The starting design is a 66-residue minibinder that lays two helices, joined by a loop, across a largely helical face of an SPK domain-containing protein from Caenorhabditis elegans.

Target sequence: MMLGHEHEQIVYDFDVLLTKAKKMSEQDPPDIVIFSNLIWGAAVVCLRKFFLDRLKLEISGQNAQEILMEIVVDSFTDDTGGHLHRAWTFANHCRKSAYTLGYINQLLRNEILQSVANMEAYMNAADSEKIKEKISTSGLQITYSKNIVKIGNYQFSFNKVAH

Starting design: PRISKEAREALELELQFLESILRSFERFEARMRRKGGNGAFLVIIRKYIEFLKRMIERLKEILRRQ

Structure prediction before any mutation:
Amino acid sequence: MMLGHEHEQIVYDFDVLLTKAKKMSEQDPPDIVIFSNLIWGAAVVCLRKFFLDRLKLEISGQNAQEILMEIVVDSFTDDTGGHLHRAWTFANHCRKSAYTLGYINQLLRNEILQSVANMEAYMNAADSEKIKEKISTSGLQITYSKNIVKIGNYQFSFNKVAH
Amino acid sequence: PRISKEAREALELELQFLESILRSFERFEARMRRKGGNGAFLVIIRKYIEFLKRMIERLKEILRRQ
Repeated sequence: MMLGHEHEQIVYDFDVLLTKAKKMSEQDPPDIVIFSNLIWGAAVVCLRKFFLDRLKLEISGQNAQEILMEIVVDSFTDDTGGHLHRAWTFANHCRKSAYTLGYINQLLRNEILQSVANMEAYMNAADSEKIKEKISTSGLQITYSKNIVKIGNYQFSFNKVAH
Repeated sequence: PRISKEAREALELELQFLESILRSFERFEARMRRKGGNGAFLVIIRKYIEFLKRMIERLKEILRRQ
């Protein structure tokens, strides 16, 4: 085996994004714009990691994220889907309102943080085989052309990762 | 005592934010009901809808007192 250097890279992952979001919420005054963007970033990273790790699909585009999150939520038969939907709804509305909100009160910021913080556990509880089946039987068409996946009327780029 | 114009505007924007989230939850509940959705889903979603309604009502009350 050839000797190589281990390459250390700085990665903004789910935990880092949430730690930074909490810091923005706790400072005086809180930075609502940065908080909201960090919350959305954490939710997106969580979703993308799930699909990359479990299904070897790299997701791009907001519409793809919405469609695939709905499929993951609908895959649950217990209350986890409701909790995941709440987390995603909070994060998505943070994204939509990041630059128009002047204020989000501390109680609501804490609810958003807690909800999104649990998102990784909710996603990890998802049944990836059931999600594959829902995608394949949904009437959505997945087209492999130049690393592009089409779901409904939208196109998604992807890179297949070897097992 | 009366809150500033800026504070009132911020509270009104927060109310719009909450109402948008509530509409999203209500649409989701309706979709799940049409699909014959799991009862546990509906209980949890209903719990979240009630929480949001309580927060909205409290915020509306604060704005009315101004």

Every structure and outcome here is a model's prediction, untested by experiment.

On the binder's first helix, F17, L18 and I21 cover a patch formed by target F90, H93, C94, S97, L101 and L108, while F25 and F28 continue past target T89, R86, H85 and V73. Polar contacts flank this stripe: binder E14 hydrogen-bonds to target N105, and R31 and K35 form salt bridges with target D74. The second helix contributes F41, I44, Y48, F51 and M55. Throughout, residues numbered 70 and above belong to the target and the rest to the binder.

The first candidate combines F25N and I44H, and it underperforms the start in silico by a wide margin. F25 had rested against target H85, R86 and T89, and I44 against D79, G82 and H83. With both made polar, the binder cannot be placed reliably. Lost hydrophobic cover is a likely cause, though neither swap is tested alone.

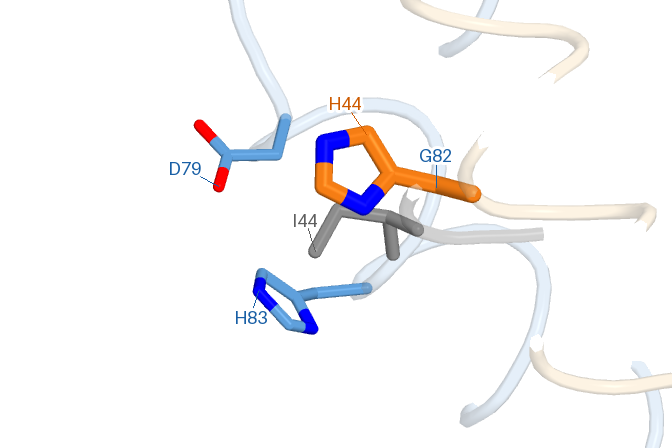
I44H beside target D79, G82 and H83, with the old side chain in gray, the new one in orange and the target's residues in blue. Each close-up shows one of several predicted models, with close polar atoms joined by dashes; the discussion ignores those that don't recur across predictions.

A10D, near the beginning of the first helix, strongly outperforms the start. Alanine only grazed target Y103, whereas aspartate lies against both G102 and Y103, and binder S24 gains a hydrogen bond to target H93. A somewhat larger, polar side chain seems to suit the edge of this target loop. This becomes the best design so far.

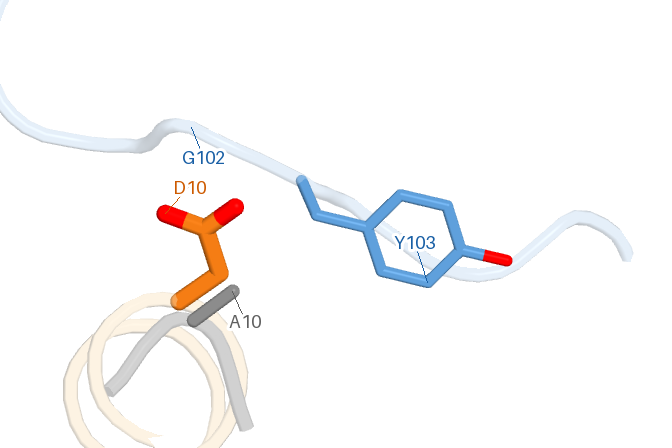
A10D next to target G102 and Y103.

Y48H, on the second helix, underperforms the best design so far. Tyrosine touched target H83 and R86 and hydrogen-bonded to H83. Histidine bonds to R86 instead and leaves H83, while binder I45 loses contact with target G82. The shorter ring probably cannot span both partners, and Y48 stays.

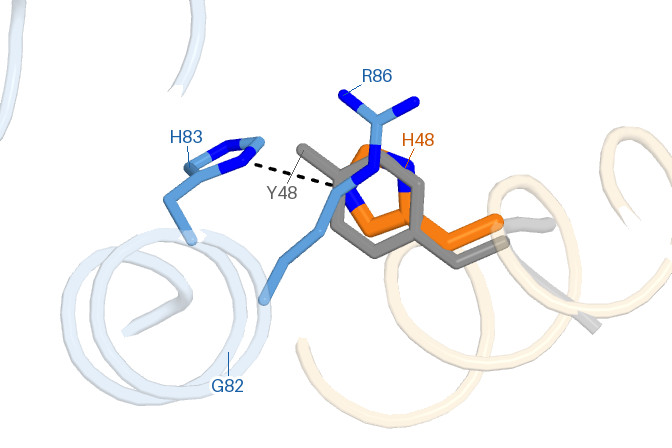
Y48H with target G82, H83 and R86.

With F28Y, on the first helix, the design underperforms heavily. Either ring sits against target V73 and H85, and the one loss is distant, between binder F17 and target I112. The added hydroxyl may be hard to accommodate, but the contacts do not explain so large a drop.

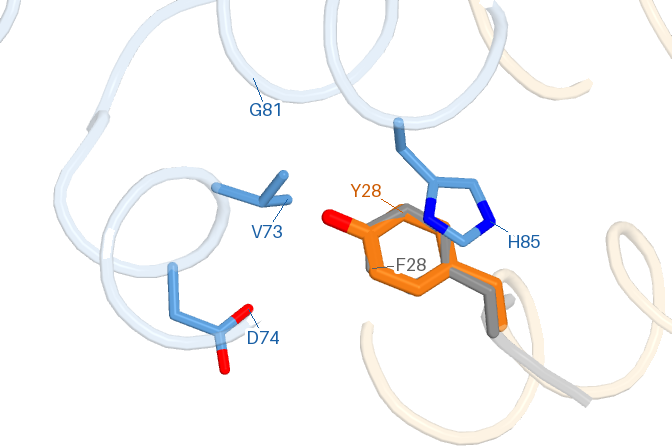
F28Y among target V73, D74, G81 and H85.

Pairing Y48F with F51M gives a candidate that underperforms by a long way. No dependable binding arrangement emerges. Phenylalanine lacks the hydroxyl with which Y48 could bond to target H83, and methionine puts a flexible chain where a ring lay against target E111. Either change could be responsible.

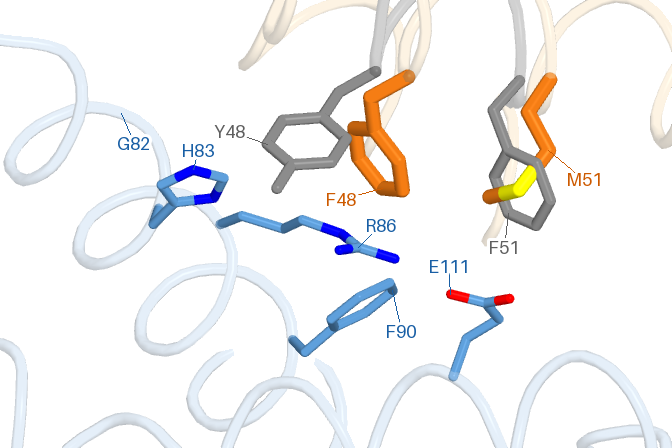
Y48F and F51M with target H83, R86, F90 and E111.

S24N, midway along the first helix, outperforms the best design so far in silico. Serine hydrogen-bonded to target H93, while asparagine bonds to H85 and T89 and also rests against T89. Its longer amide can both donate and accept hydrogen bonds, which plausibly suits these polar neighbours and outweighs the loss of binder I45's contact with target G82. The swap is carried forward alongside A10D.

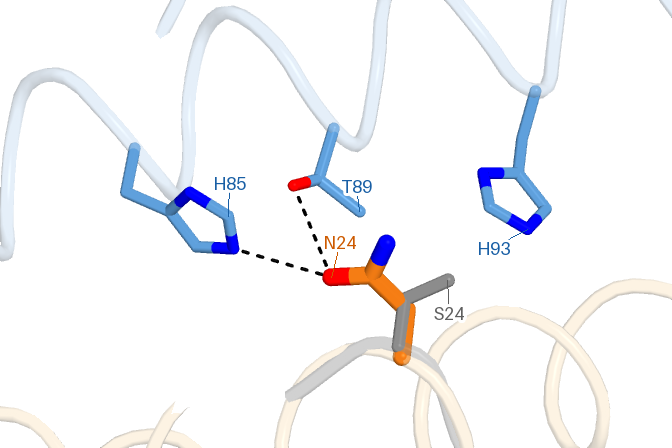
S24N near target H85, T89 and H93.

The next candidate carries L13Q and F41R, and it outperforms the best design so far. Binder position 13 still only skims the target loop at T100 and L101, now also brushing G102. On the second helix, F41 had lain against target G81 and G82, whereas R41 meets T77 and D78 and hydrogen-bonds to the backbone of F76. Arginine's reach and positive charge may suit this acidic loop, although the credit cannot be divided between the swaps. Elsewhere, binder F28 picks up target G82, and K35 comes near the similarly charged target K134. Both swaps are kept.

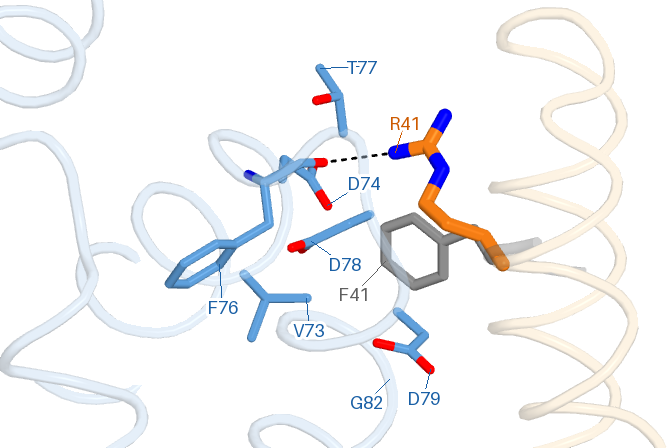
F41R alongside target F76, T77, D78 and G82.

I21V, in the middle of the first helix, underperforms sharply. Isoleucine reached target T89, F90 and H93, but valine, one carbon smaller, misses F90. That hydrophobic contact appears to matter more than a new hydrogen bond from binder Q13 to the backbone of target T100.

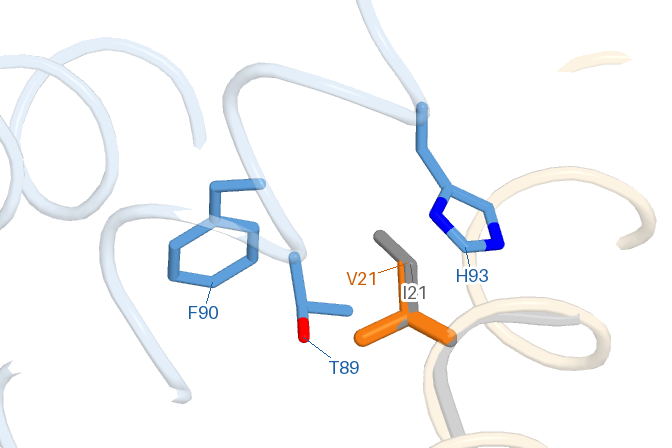
I21V facing target T89, F90 and H93.

For F17Y, the in silico result is a large underperformance. Phenylalanine nestled among target H93, C94, S97, L101, L108 and I112. Tyrosine loses C94, L108 and I112, suggesting that its hydroxyl is unwelcome in the greasy part of the pocket. Binder K35 is no longer close to target K134, but this does not rescue the candidate.

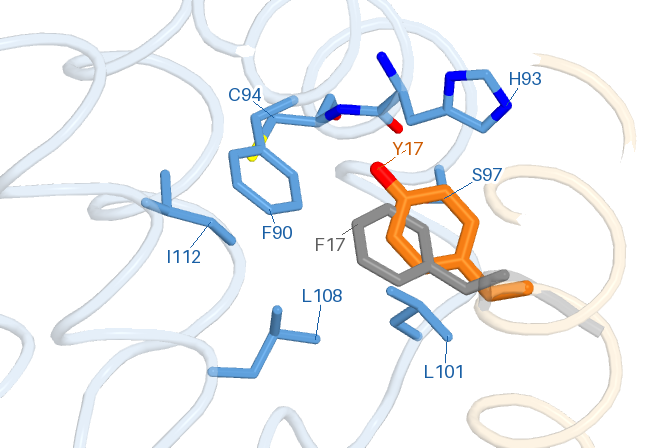
F17Y surrounded by target H93, C94, S97, L101, L108 and I112.

Y48H is now tried in the design that includes Q13, N24 and R41, and it underperforms severely. This time the prediction does not settle on how the binder sits, so there are no new contacts to read. The result again suggests that tyrosine's fit against target H83 and R86 matters.

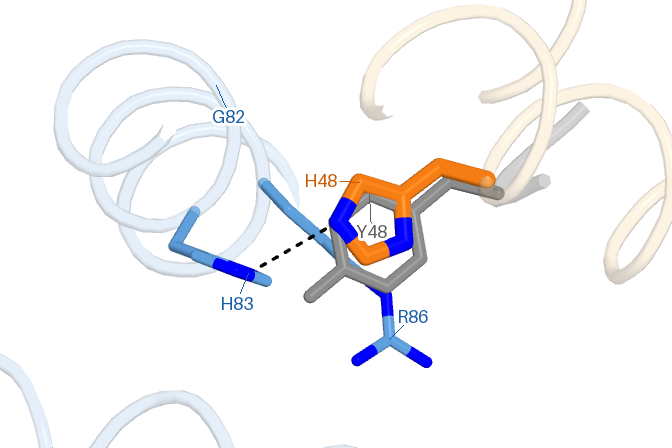
Y48H shown against target G82, H83 and R86.

The swap I21Y greatly underperforms the best design so far. The binder's placement becomes uncertain, perhaps because a bulky phenol cannot fit where isoleucine met target T89, F90 and H93. Taken with the valine result, this points to a site with a narrow size preference.

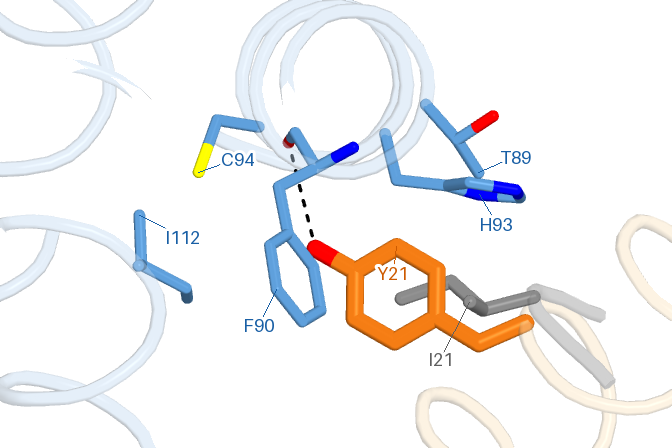
I21Y with target T89, F90, H93, C94 and I112.

A candidate with F28I underperforms by a wide margin. The phenylalanine ring covered target V73, G82 and H85, and with isoleucine there is no trustworthy model of the complex. Hydrophobicity alone seems insufficient. Since tyrosine also fared badly, the site may favor a flat ring without a polar tip.

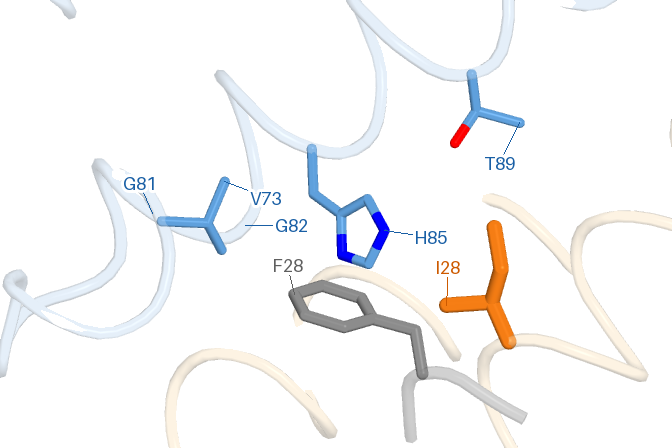
F28I near target V73, G82 and H85.

F51Y, on the second helix, underperforms heavily in silico. F51 lay against target E111, and the variant cannot be positioned with confidence. Burying a hydroxyl may be costly here, but the earlier contact does not by itself account for the result.

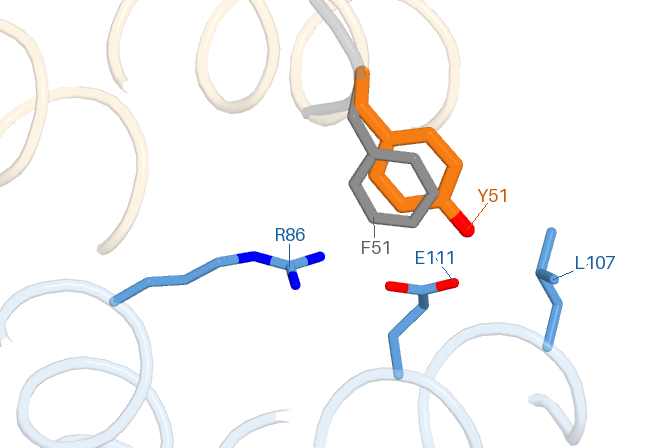
F51Y laid onto the earlier design's pose, with target R86, L107 and E111.

With D10T, the candidate performs about level with the best design so far. Threonine meets target G102 and Y103 just as aspartate did, and binder Q13 adds a hydrogen bond to the backbone of target T100. The earlier gain over alanine therefore probably reflects contact with the loop more than negative charge. D10 is retained.

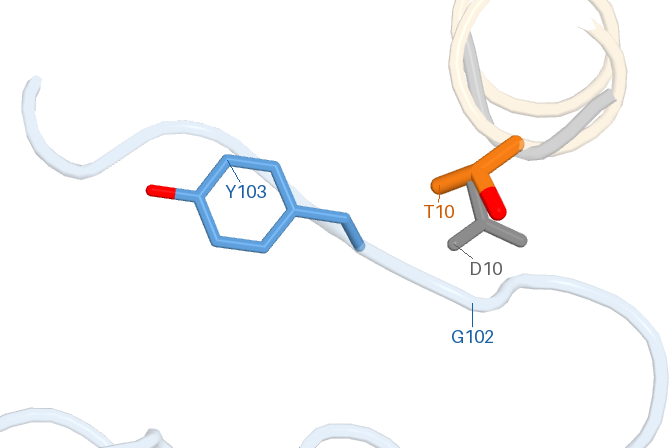
D10T beside target G102 and Y103.

Q13W, on the first helix, underperforms sharply. Tryptophan presses against target T100 and G102, which glutamine only brushed, but binder D10 loses G102 and F17 loses L101. The large ring seems to gain its own contacts at the expense of more useful ones nearby.

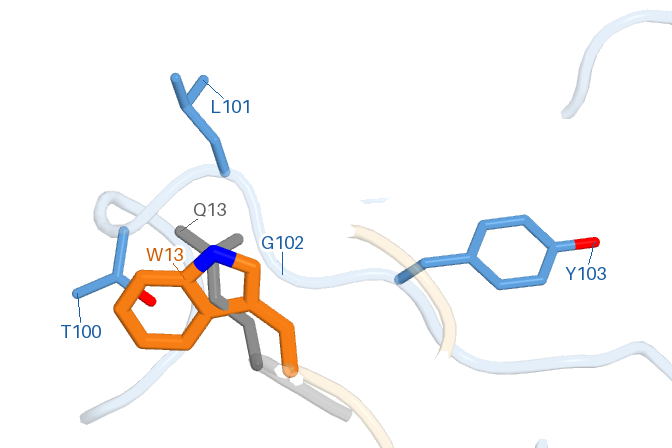
Q13W with target T100, L101, G102 and Y103.

When F17L is introduced, the design underperforms severely. No reliable arrangement on the target is found. Leucine is hydrophobic but smaller and not flat, so it presumably cannot fill the pocket that phenylalanine spanned from target H93 to I112.

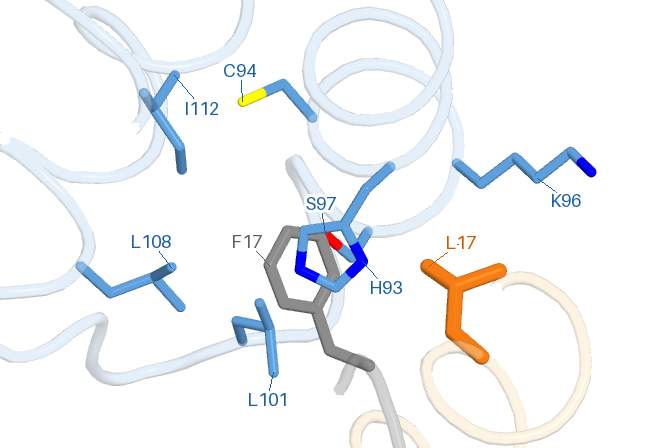
F17L among target H93, C94, S97, L101, L108 and I112.

Together, F28T and N38Y underperform in silico by a long way. Threonine removes the ring that covered target V73, G82 and H85, while tyrosine replaces the binder loop residue that hydrogen-bonded to the backbone of target T77. The resulting complex is too uncertain to interpret. Earlier swaps make position 28 a suspect, but the effect of N38Y is unknown.

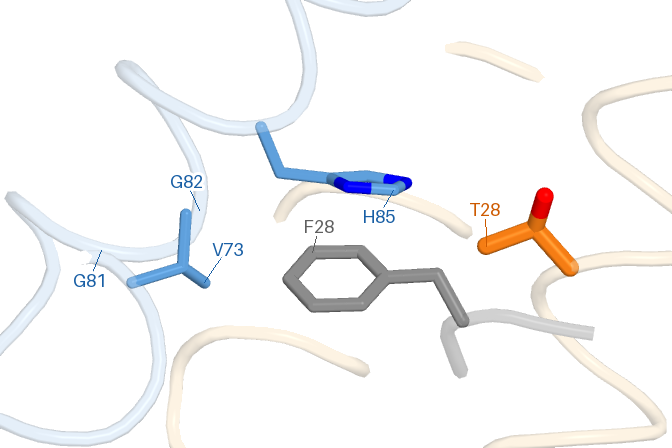
F28T next to target V73, G81, G82 and H85.

The combination of N24D and Y48H greatly underperforms the best design so far. Aspartate gives up asparagine's hydrogen bonds to target H85 and T89 for a bond to H93, possibly because its side chain can no longer act as a donor. H48 again holds target R86 without H83. Binder F28 also loses target G82, and K35 is no longer near target K134. Because Y48H does poorly alone, the cost of N24D remains unresolved.

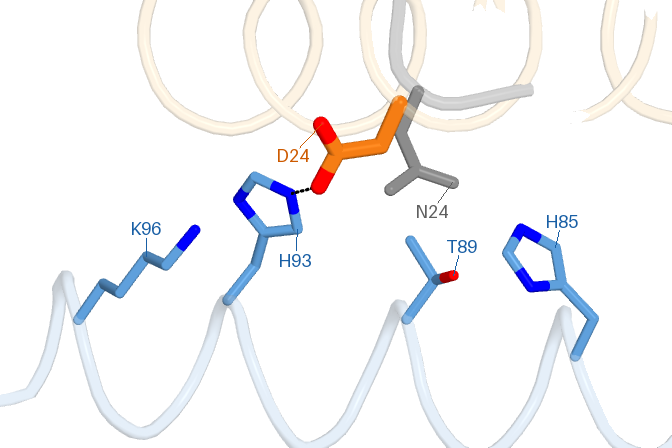
N24D with target H85, T89, H93 and K96.

The best design overall carries A10D, L13Q, S24N and F41R. It far outperforms the start in silico, and its interface is predicted with confidence.

Final design: PRISKEAREDLEQELQFLESILRNFERFEARMRRKGGNGARLVIIRKYIEFLKRMIERLKEILRRQ

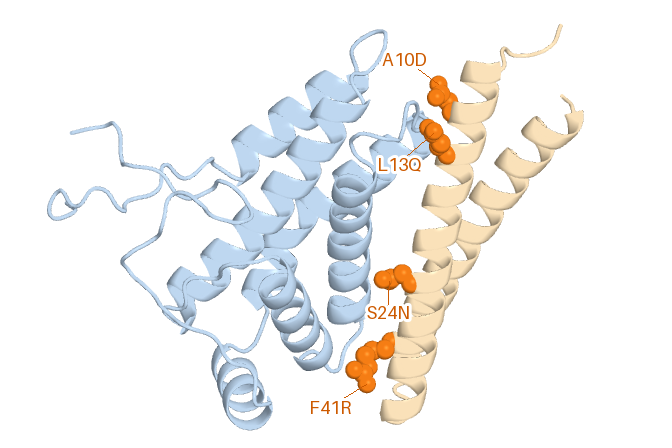
The whole final complex, with the target in pale blue, the binder in pale orange and the side chains that differ from the start as orange spheres.

Against this target, the predictions favor a closely fitted hydrophobic stripe on the binder's first helix: phenylalanine at 17 in the pocket lined by target C94, L101, L108 and I112, isoleucine at 21 reaching target F90, and phenylalanine at 28 over target V73 and H85. On the second helix they favor tyrosine at 48, spanning target H83 and R86, and phenylalanine at 51 against target E111. Binder F25 and I44 also look worth keeping hydrophobic, though they were changed only together.

Around that core, the predictions favor polar side chains: aspartate or threonine at 10 against target G102 and Y103, asparagine at 24 for H85 and T89, and, as a pair, glutamine at 13 with arginine at 41, each beside a target loop. The hydrogen bonds of binder E14 and the salt bridges of R31 and K35 persist in the final model, but no swap probes them. The changes to avoid are adding a hydroxyl at 17, 28 or 51, replacing the ring at 17 or 28 with an aliphatic chain, shrinking or enlarging 21, shortening 48 to histidine, and crowding 13 with a bulky ring.